Design review of a nanobody against a stress-response A/B barrel protein

The site on this Actinomycetes stress-response A/B barrel domain-containing protein is largely helical, with charged side chains interspersed among aliphatic and aromatic ones. A binder has to cover the nonpolar surface while making up for the water it strips from the polar groups. All structures and binding effects described here come from computation, not experiment.

Target sequence: MIVHTLIYRFPETTRAEDLDAFFAAARELVVSTGLMTGFDVKPHLMLPADERARGMTAAYIVQFACDDLEALAKFSELPAVFDFITDWKERLGFEAAYANHEQLDLTPASYCTLPGDDPRTPSRTSRSDGAPGPTSRVESQ

Starting nanobody: QVQLVESGGGLVQVGGSLRLSCVVSGSVSISLRTGWYRQAPGKRREMVADIRTSGRLDYAGSVKGRFTISRDNAKKTSYLQMNNVKPEDTGVYYCRLLFDGDYWGQGTQVTVSS

Computed backbone of the complex, before any changes:
Amino acid sequence: MIVHTLIYRFPETTRAEDLDAFFAAARELVVSTGLMTGFDVKPHLMLPADERARGMTAAYIVQFACDDLEALAKFSELPAVFDFITDWKERLGFEAAYANHEQLDLTPASYCTLPGDDPRTPSRTSRSDGAPGPTSRVESQ
Amino acid sequence: QVQLVESGGGLVQVGGSLRLSCVVSGSVSISLRTGWYRQAPGKRREMVADIRTSGRLDYAGSVKGRFTISRDNAKKTSYLQMNNVKPEDTGVYYCRLLFDGDYWGQGTQVTVSS
């Protein structure tokens, strides 16, 4: 699964109604292409440490996903996508950065594994724990 | 497939009004950039009115203040309200939608008579 992640900054004067309209229109565009399998947007969660970020915090994060890089490339070449971005950027004055990536795995890492042990590797013969193994994470033993 | 079908054209007297409709079918949103263009005999097709995804409206100078573009998302329909029509408004009116390329309707004839 390939994910397209965007982070946005908006001018401080941007109205909440305009933000809502922008993200609703973005969702409609993404969904209407039939190339993507999801769309979500979340606001930045403010922390006191943001004052030390030297202006590098974003206001919103958007993700949408597709089956492969070919689908994302096709989406990126749609004239409607370019027109949408150009039109809304002119109206709202936002800045954005994006990354195309594989779905991230945030499963906690294993610690203190024995030499030769791999939580994903089945036991040689007599291991009785019946490790279920439906996940891709590294399991601590 | 995306299809656009215009309607509402016909004969109208100078100073009169007409409303053109463009119904969009297929798996696309009417909220995409849509517009109305016209072509008079012997002339190139020209932009009349345009509505952007943000809601921004653009009009040709010759129709500004007389024509109004709008859309109804529930009906997947774009409208061009033509008021105070002039002889120079005579032509074939085409609906346009931008998606993976330009889609055009077949056109509807508007004829302004004195």

Numbering runs sequentially along each chain, not by an antibody scheme. Initially, the binder's CDR1 meets target E28 and D83, CDR2 lies along the target helix from D83 to R91, and CDR3 rests near target T33, P79 and A80. Each step mutates the template, meaning the best binder so far.

If we introduce R to S at position 52, we see far looser predicted binding. This CDR2 arginine forms a salt bridge with target D83 and lies against D87. Serine has neither the reach nor the charge, which probably explains why the variant cannot be placed reliably on the target.

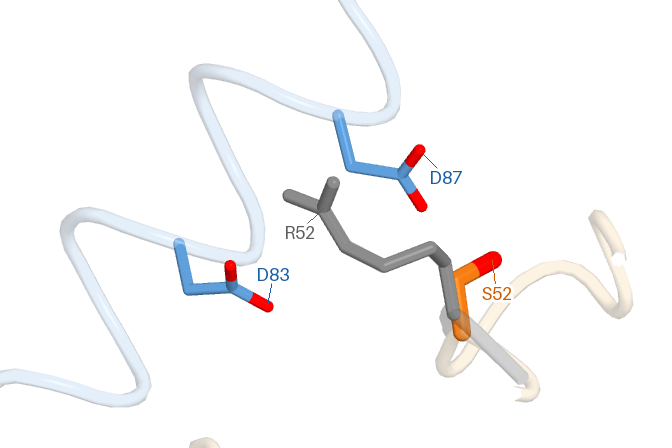
R to S at position 52, overlaid on the template's pose, with the old side chain gray, the new one orange, and target D83 and D87 blue. The close-ups each come from a single predicted structure, whose polar contacts are dashed; a bond that most other predictions lack is treated as absent in the text.

G to I at position 101 brings essentially no change in predicted affinity, so the template stays. The CDR3 glycine only grazes target P79, and isoleucine finds no lasting partner for its added bulk.

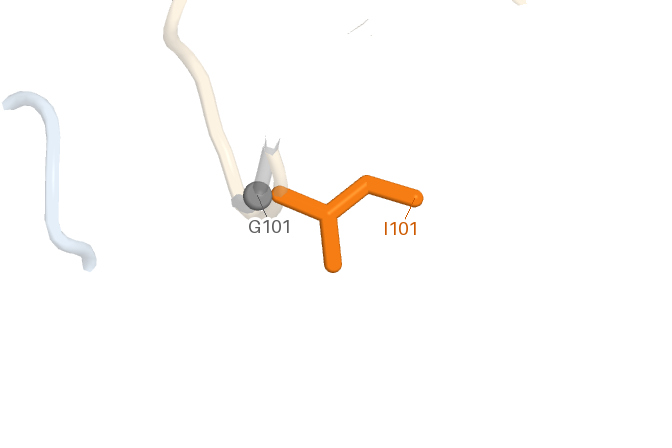
G to I at position 101, with no target residue near enough to draw.

With D to V at position 100, modelled binding is far weaker than the template's. The CDR3 aspartate merely brushes target L78 and P79, yet the variant has no dependable binding mode. The contacts do not explain this, though aspartate may help shape the loop.

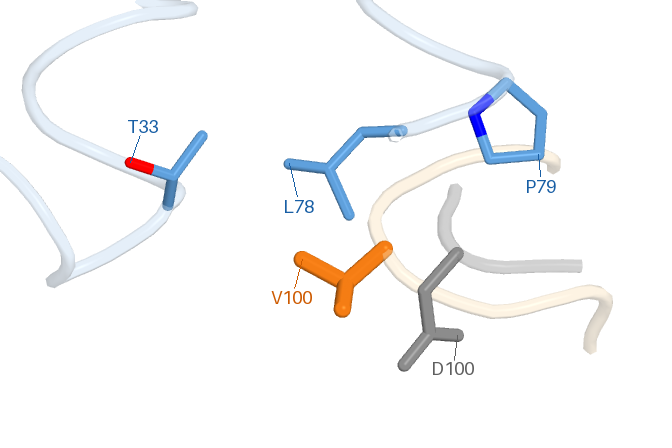
D to V at position 100, beside target T33, L78 and P79.

This step combines L to F at position 32 with S to R at position 54, and the binder is predicted to bind far more weakly. Binder L32 lightly touches target L29 and A80, while S54 hydrogen-bonds to target D87 and R91 and sits against W88. No convincing complex forms. Either larger side chain could crowd the interface.

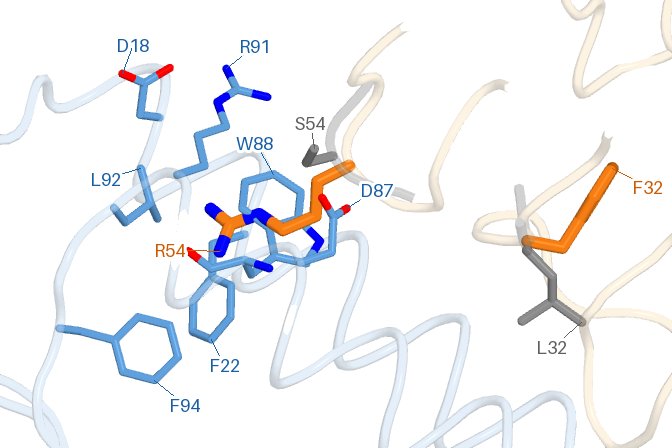
L to F at position 32 and S to R at position 54, overlaid on the template's pose, with target residues including F22, D87, W88 and R91.

If we introduce S to T at position 31 and L to R at position 32, computed binding is much looser. Binder S31 hydrogen-bonds to target E28, and L32 borders nonpolar target L29 and A80. The variant's placement is uncertain, perhaps because a charge lands in oily surroundings, although the threonine may also contribute.

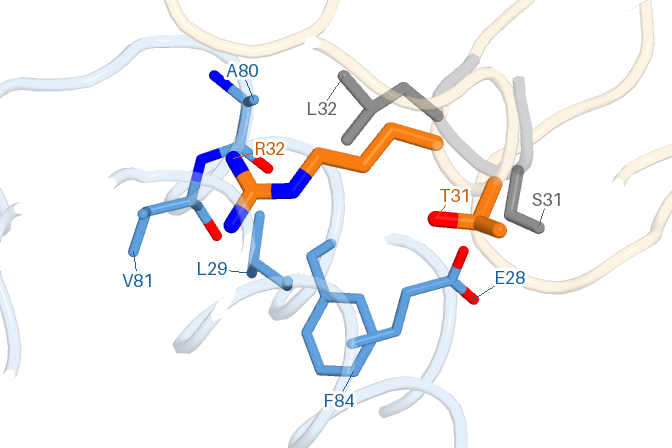
S to T at position 31 and L to R at position 32, overlaid on the template's pose, with target E28, L29, A80, V81 and F84.

F to V at position 99, together with G to F at position 101, gives a large loss in predicted affinity. Binder F99 rests on target T33 and shares a main-chain hydrogen bond with A80, whereas the variant finds no settled position. Valine's branching may disturb that backbone pairing, or the new ring may not fit.

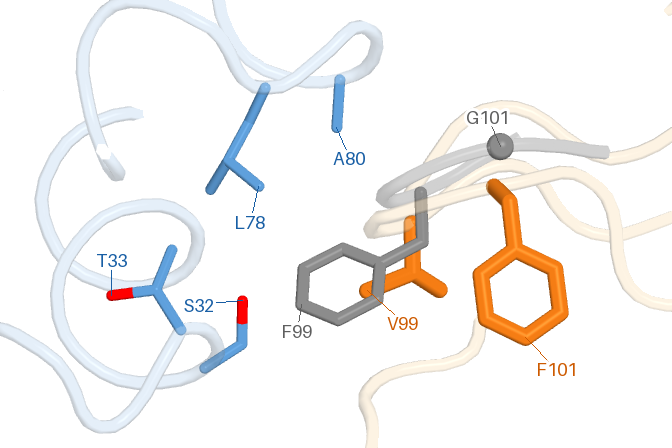
F to V at position 99 and G to F at position 101, near target S32, T33, L78 and A80.

For F to W at position 99, modelled binding is on par with the template's, and the mutation is not kept. Tryptophan preserves the backbone bond and spreads over target L29, S32, T33 and A80. Meanwhile, binder T53 loses its hydrogen bond to target W88, and binder S54 trades its bonds to target D87 for packing. The gains and losses plausibly cancel.

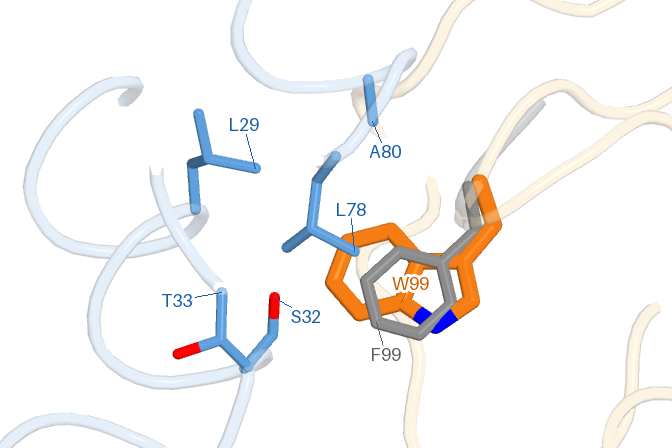
F to W at position 99, among target L29, S32, T33, L78 and A80.

A binder carrying R to E at position 33 and T to W at position 53 is expected to bind far more weakly than the template. Binder R33 pairs with target D83, while T53 lies against target F84 and hydrogen-bonds to D87 and W88. The variant docks unreliably. Both charge repulsion and the bulky indole are plausible causes.

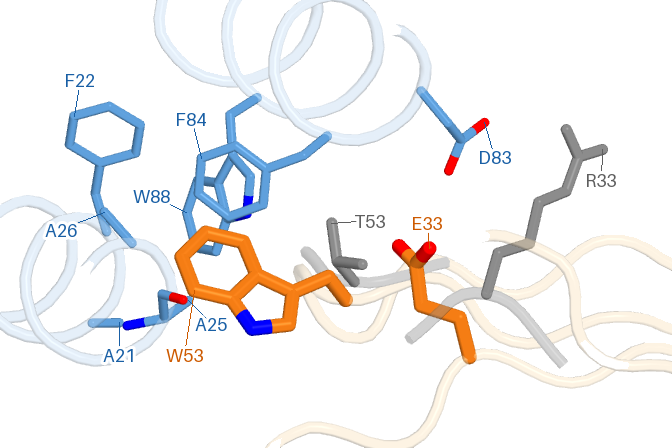
R to E at position 33 and T to W at position 53, overlaid on the template's pose, with target residues including D83, F84 and W88.

If we introduce S to Y at position 54, predicted binding loosens greatly. Serine fits closely among target D87, W88 and R91, and with tyrosine no credible arrangement emerges. Because this mutation comes alone, it suggests that the position has little room for a ring.

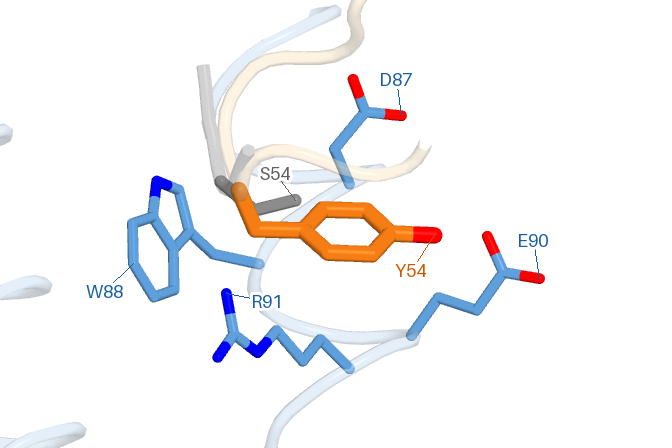
S to Y at position 54, beside target D87, W88, E90 and R91.

R to W at position 56 produces a loss in computed affinity. The CDR2 arginine's salt bridge to target E90 gives way to tryptophan lying against target R91, apparently a poor exchange on this charged stretch of helix.

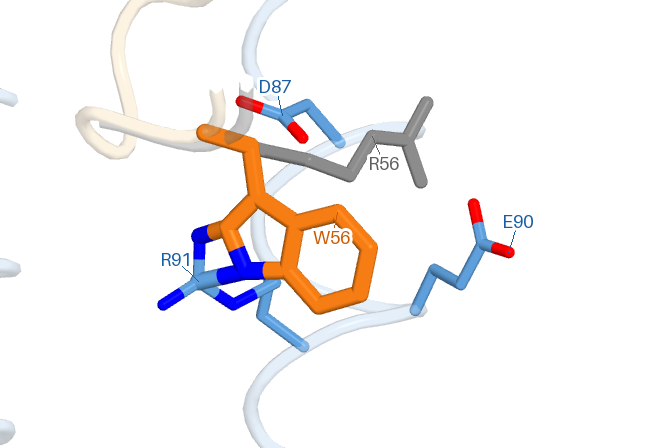
R to W at position 56, near target D87, E90 and R91.

With T to S at position 53, predicted binding is stronger, and this variant becomes the template. Serine keeps the contact with target F84, the backbone hydrogen bond to D87 and the bond to W88, but drops the side-chain bond to D87. No new contact accounts for the gain, though removing a methyl group may ease a tight fit.

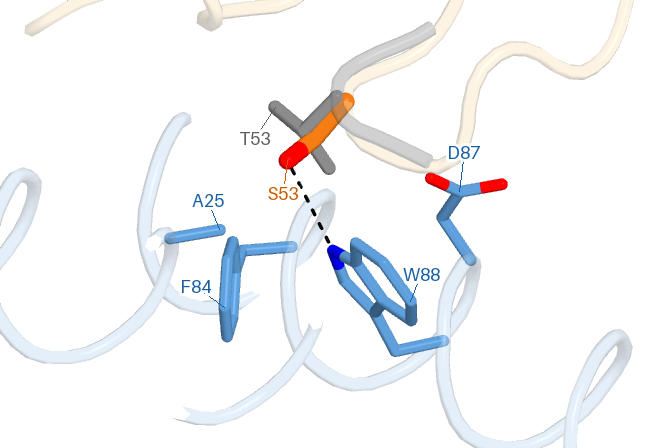
T to S at position 53, with target A25, F84, D87 and W88.

This step pairs R to A at position 33 with R to T at position 52, and the binder is modelled to bind far more weakly. Both salt bridges to target D83 are removed, and no well-defined complex remains. This fits a need for positive charge there, without isolating the share of binder R33.

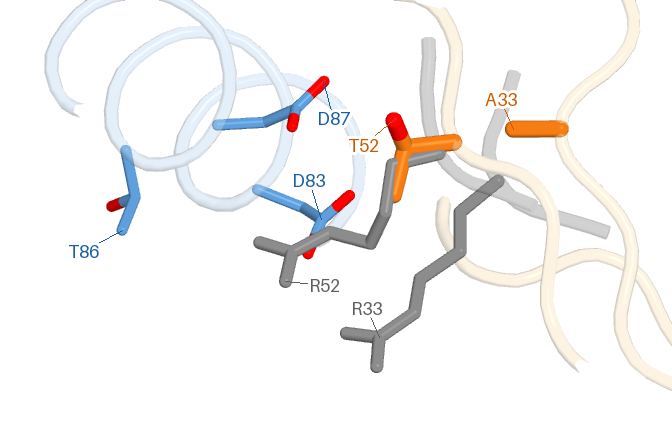
R to A at position 33 and R to T at position 52, overlaid on the template's pose, with target D83, T86 and D87.

If we introduce S to A at position 54 and F to L at position 99, we see tighter predicted binding, and both enter the template. Alanine gives up the hydroxyl bond to target D87 but keeps the backbone bonds, nestling against D87, W88 and R91. Leucine retains the backbone bond to target A80 and touches S32 as well as T33.

Elsewhere, binder V28 and S29 gain contact with target S32, and binder R52 settles against target D83. Binder S53 loses its bond to target W88, and binder L98 leaves target D83. The interface seems to reseat, and neither mutation can take the credit alone.

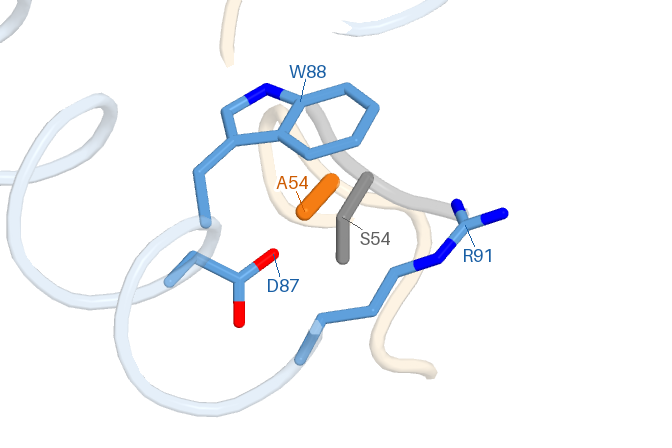
S to A at position 54, beside target D87, W88 and R91.

S to T at position 53 gives a large loss in predicted affinity. In this template, serine hydrogen-bonds to target D83 through side chain and backbone. Threonine still meets target F84 but bonds to D87 instead. Binder R52 loses its packing against target D83 and its bond to T86, and binder A54 loses its backbone bond to target D87. One methyl group appears to displace the neighbouring residues.

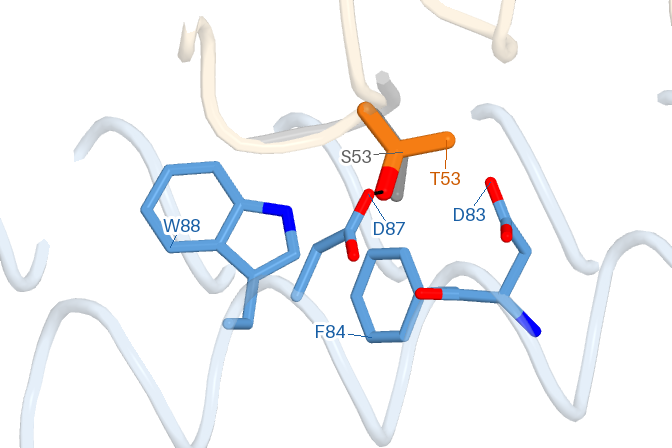
S to T at position 53, with target D83, F84, D87 and W88.

With S to G at position 27 and D to S at position 102, computed binding is stronger, and both are carried forward. Binder position 27 skims target V31 and S32 before and after, while position 102 has no persistent contact in either form. The contacts leave the gain unexplained. A more pliable CDR1 or less negative charge near an acidic target could contribute.

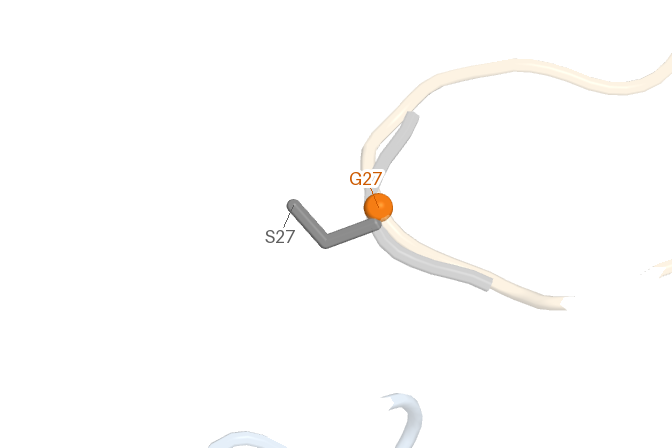
S to G at position 27, with no target residue close enough to show.

A binder with R to K at position 33 and A to I at position 54 is predicted to bind far more weakly. Binder R33 bridges to target D83 and A54 fits against target D87, W88 and R91, but the variant lacks a reliable fit. Lysine keeps the charge without arginine's flat hydrogen-bonding group, and isoleucine adds bulk, so either may be responsible.

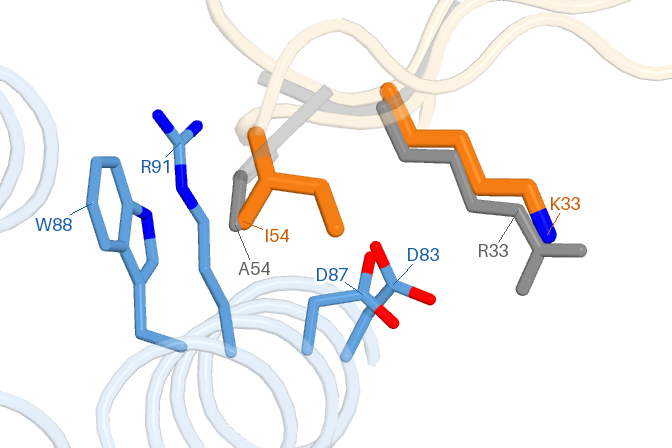
R to K at position 33 and A to I at position 54, near target D83, D87, W88 and R91.

If we introduce S to T at position 53 in the updated template, modelled binding is again much looser. Contact with target F84 survives, but the bonds to D83 give way to a backbone bond to W88. Binder R33 and R52 both lose packing against target D83, and R52 loses its bond to target T86, reinforcing the case for crowding.

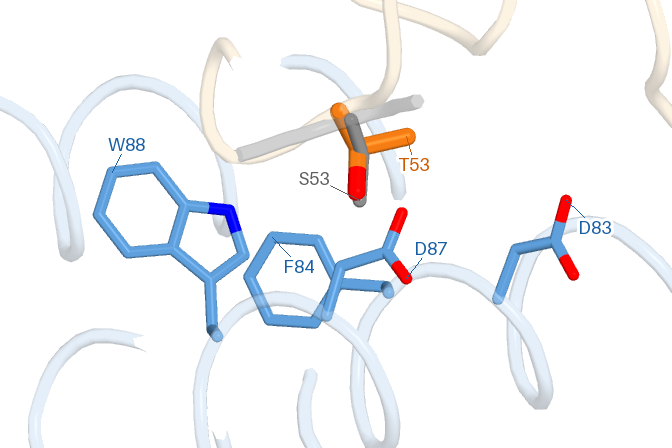
S to T at position 53, among target D83, F84, D87 and W88.

R to E at position 56 leaves predicted affinity about unchanged, and the template stands. By now the arginine makes only glancing contact with target D87 and E90, so there is probably little to lose. Glutamate sits near the like charge of D87 without evident cost.

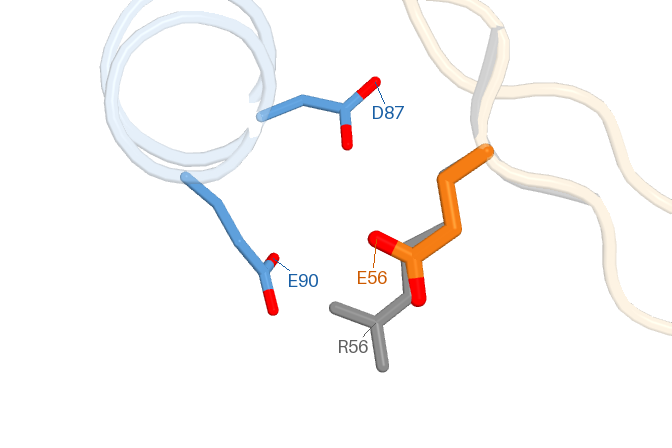
R to E at position 56, beside target D87 and E90.

The best design overall carries S to G at position 27, T to S at position 53, S to A at position 54, F to L at position 99 and D to S at position 102. Its interface is modelled with confidence, and it is predicted to bind far better than the starting nanobody.

Final sequence: QVQLVESGGGLVQVGGSLRLSCVVSGGVSISLRTGWYRQAPGKRREMVADIRSAGRLDYAGSVKGRFTISRDNAKKTSYLQMNNVKPEDTGVYYCRLLLDGSYWGQGTQVTVSS

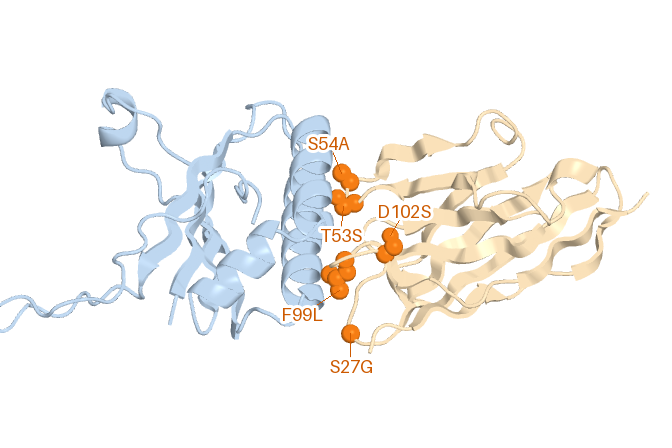
The whole final complex, with the target pale blue, the binder pale orange and side chains that differ from the start as orange spheres.

The predictions favor a binder that meets the target's acidic helix with arginines at positions 33 and 52, both pairing with target D83 and the latter also with D87. Beside them, they favor small residues: serine at 53 against target D83 and F84, and alanine or serine at 54 against target W88. Binder position 99 suits leucine or an aromatic residue that covers target T33 and preserves the backbone bond to A80. In CDR1, the best design holds target E28 and S32 through S29, and target L29 through L32.

The predictions argue against removing R52, restoring threonine at 53, adding bulk at 54, or placing tryptophan at 56 or valine at 100. Larger residues at binder position 32 are also suspect, though they appear only in paired mutations. Overall, this target is expected to reward complementary charge at D83 and a close-fitting CDR2 more than larger side chains.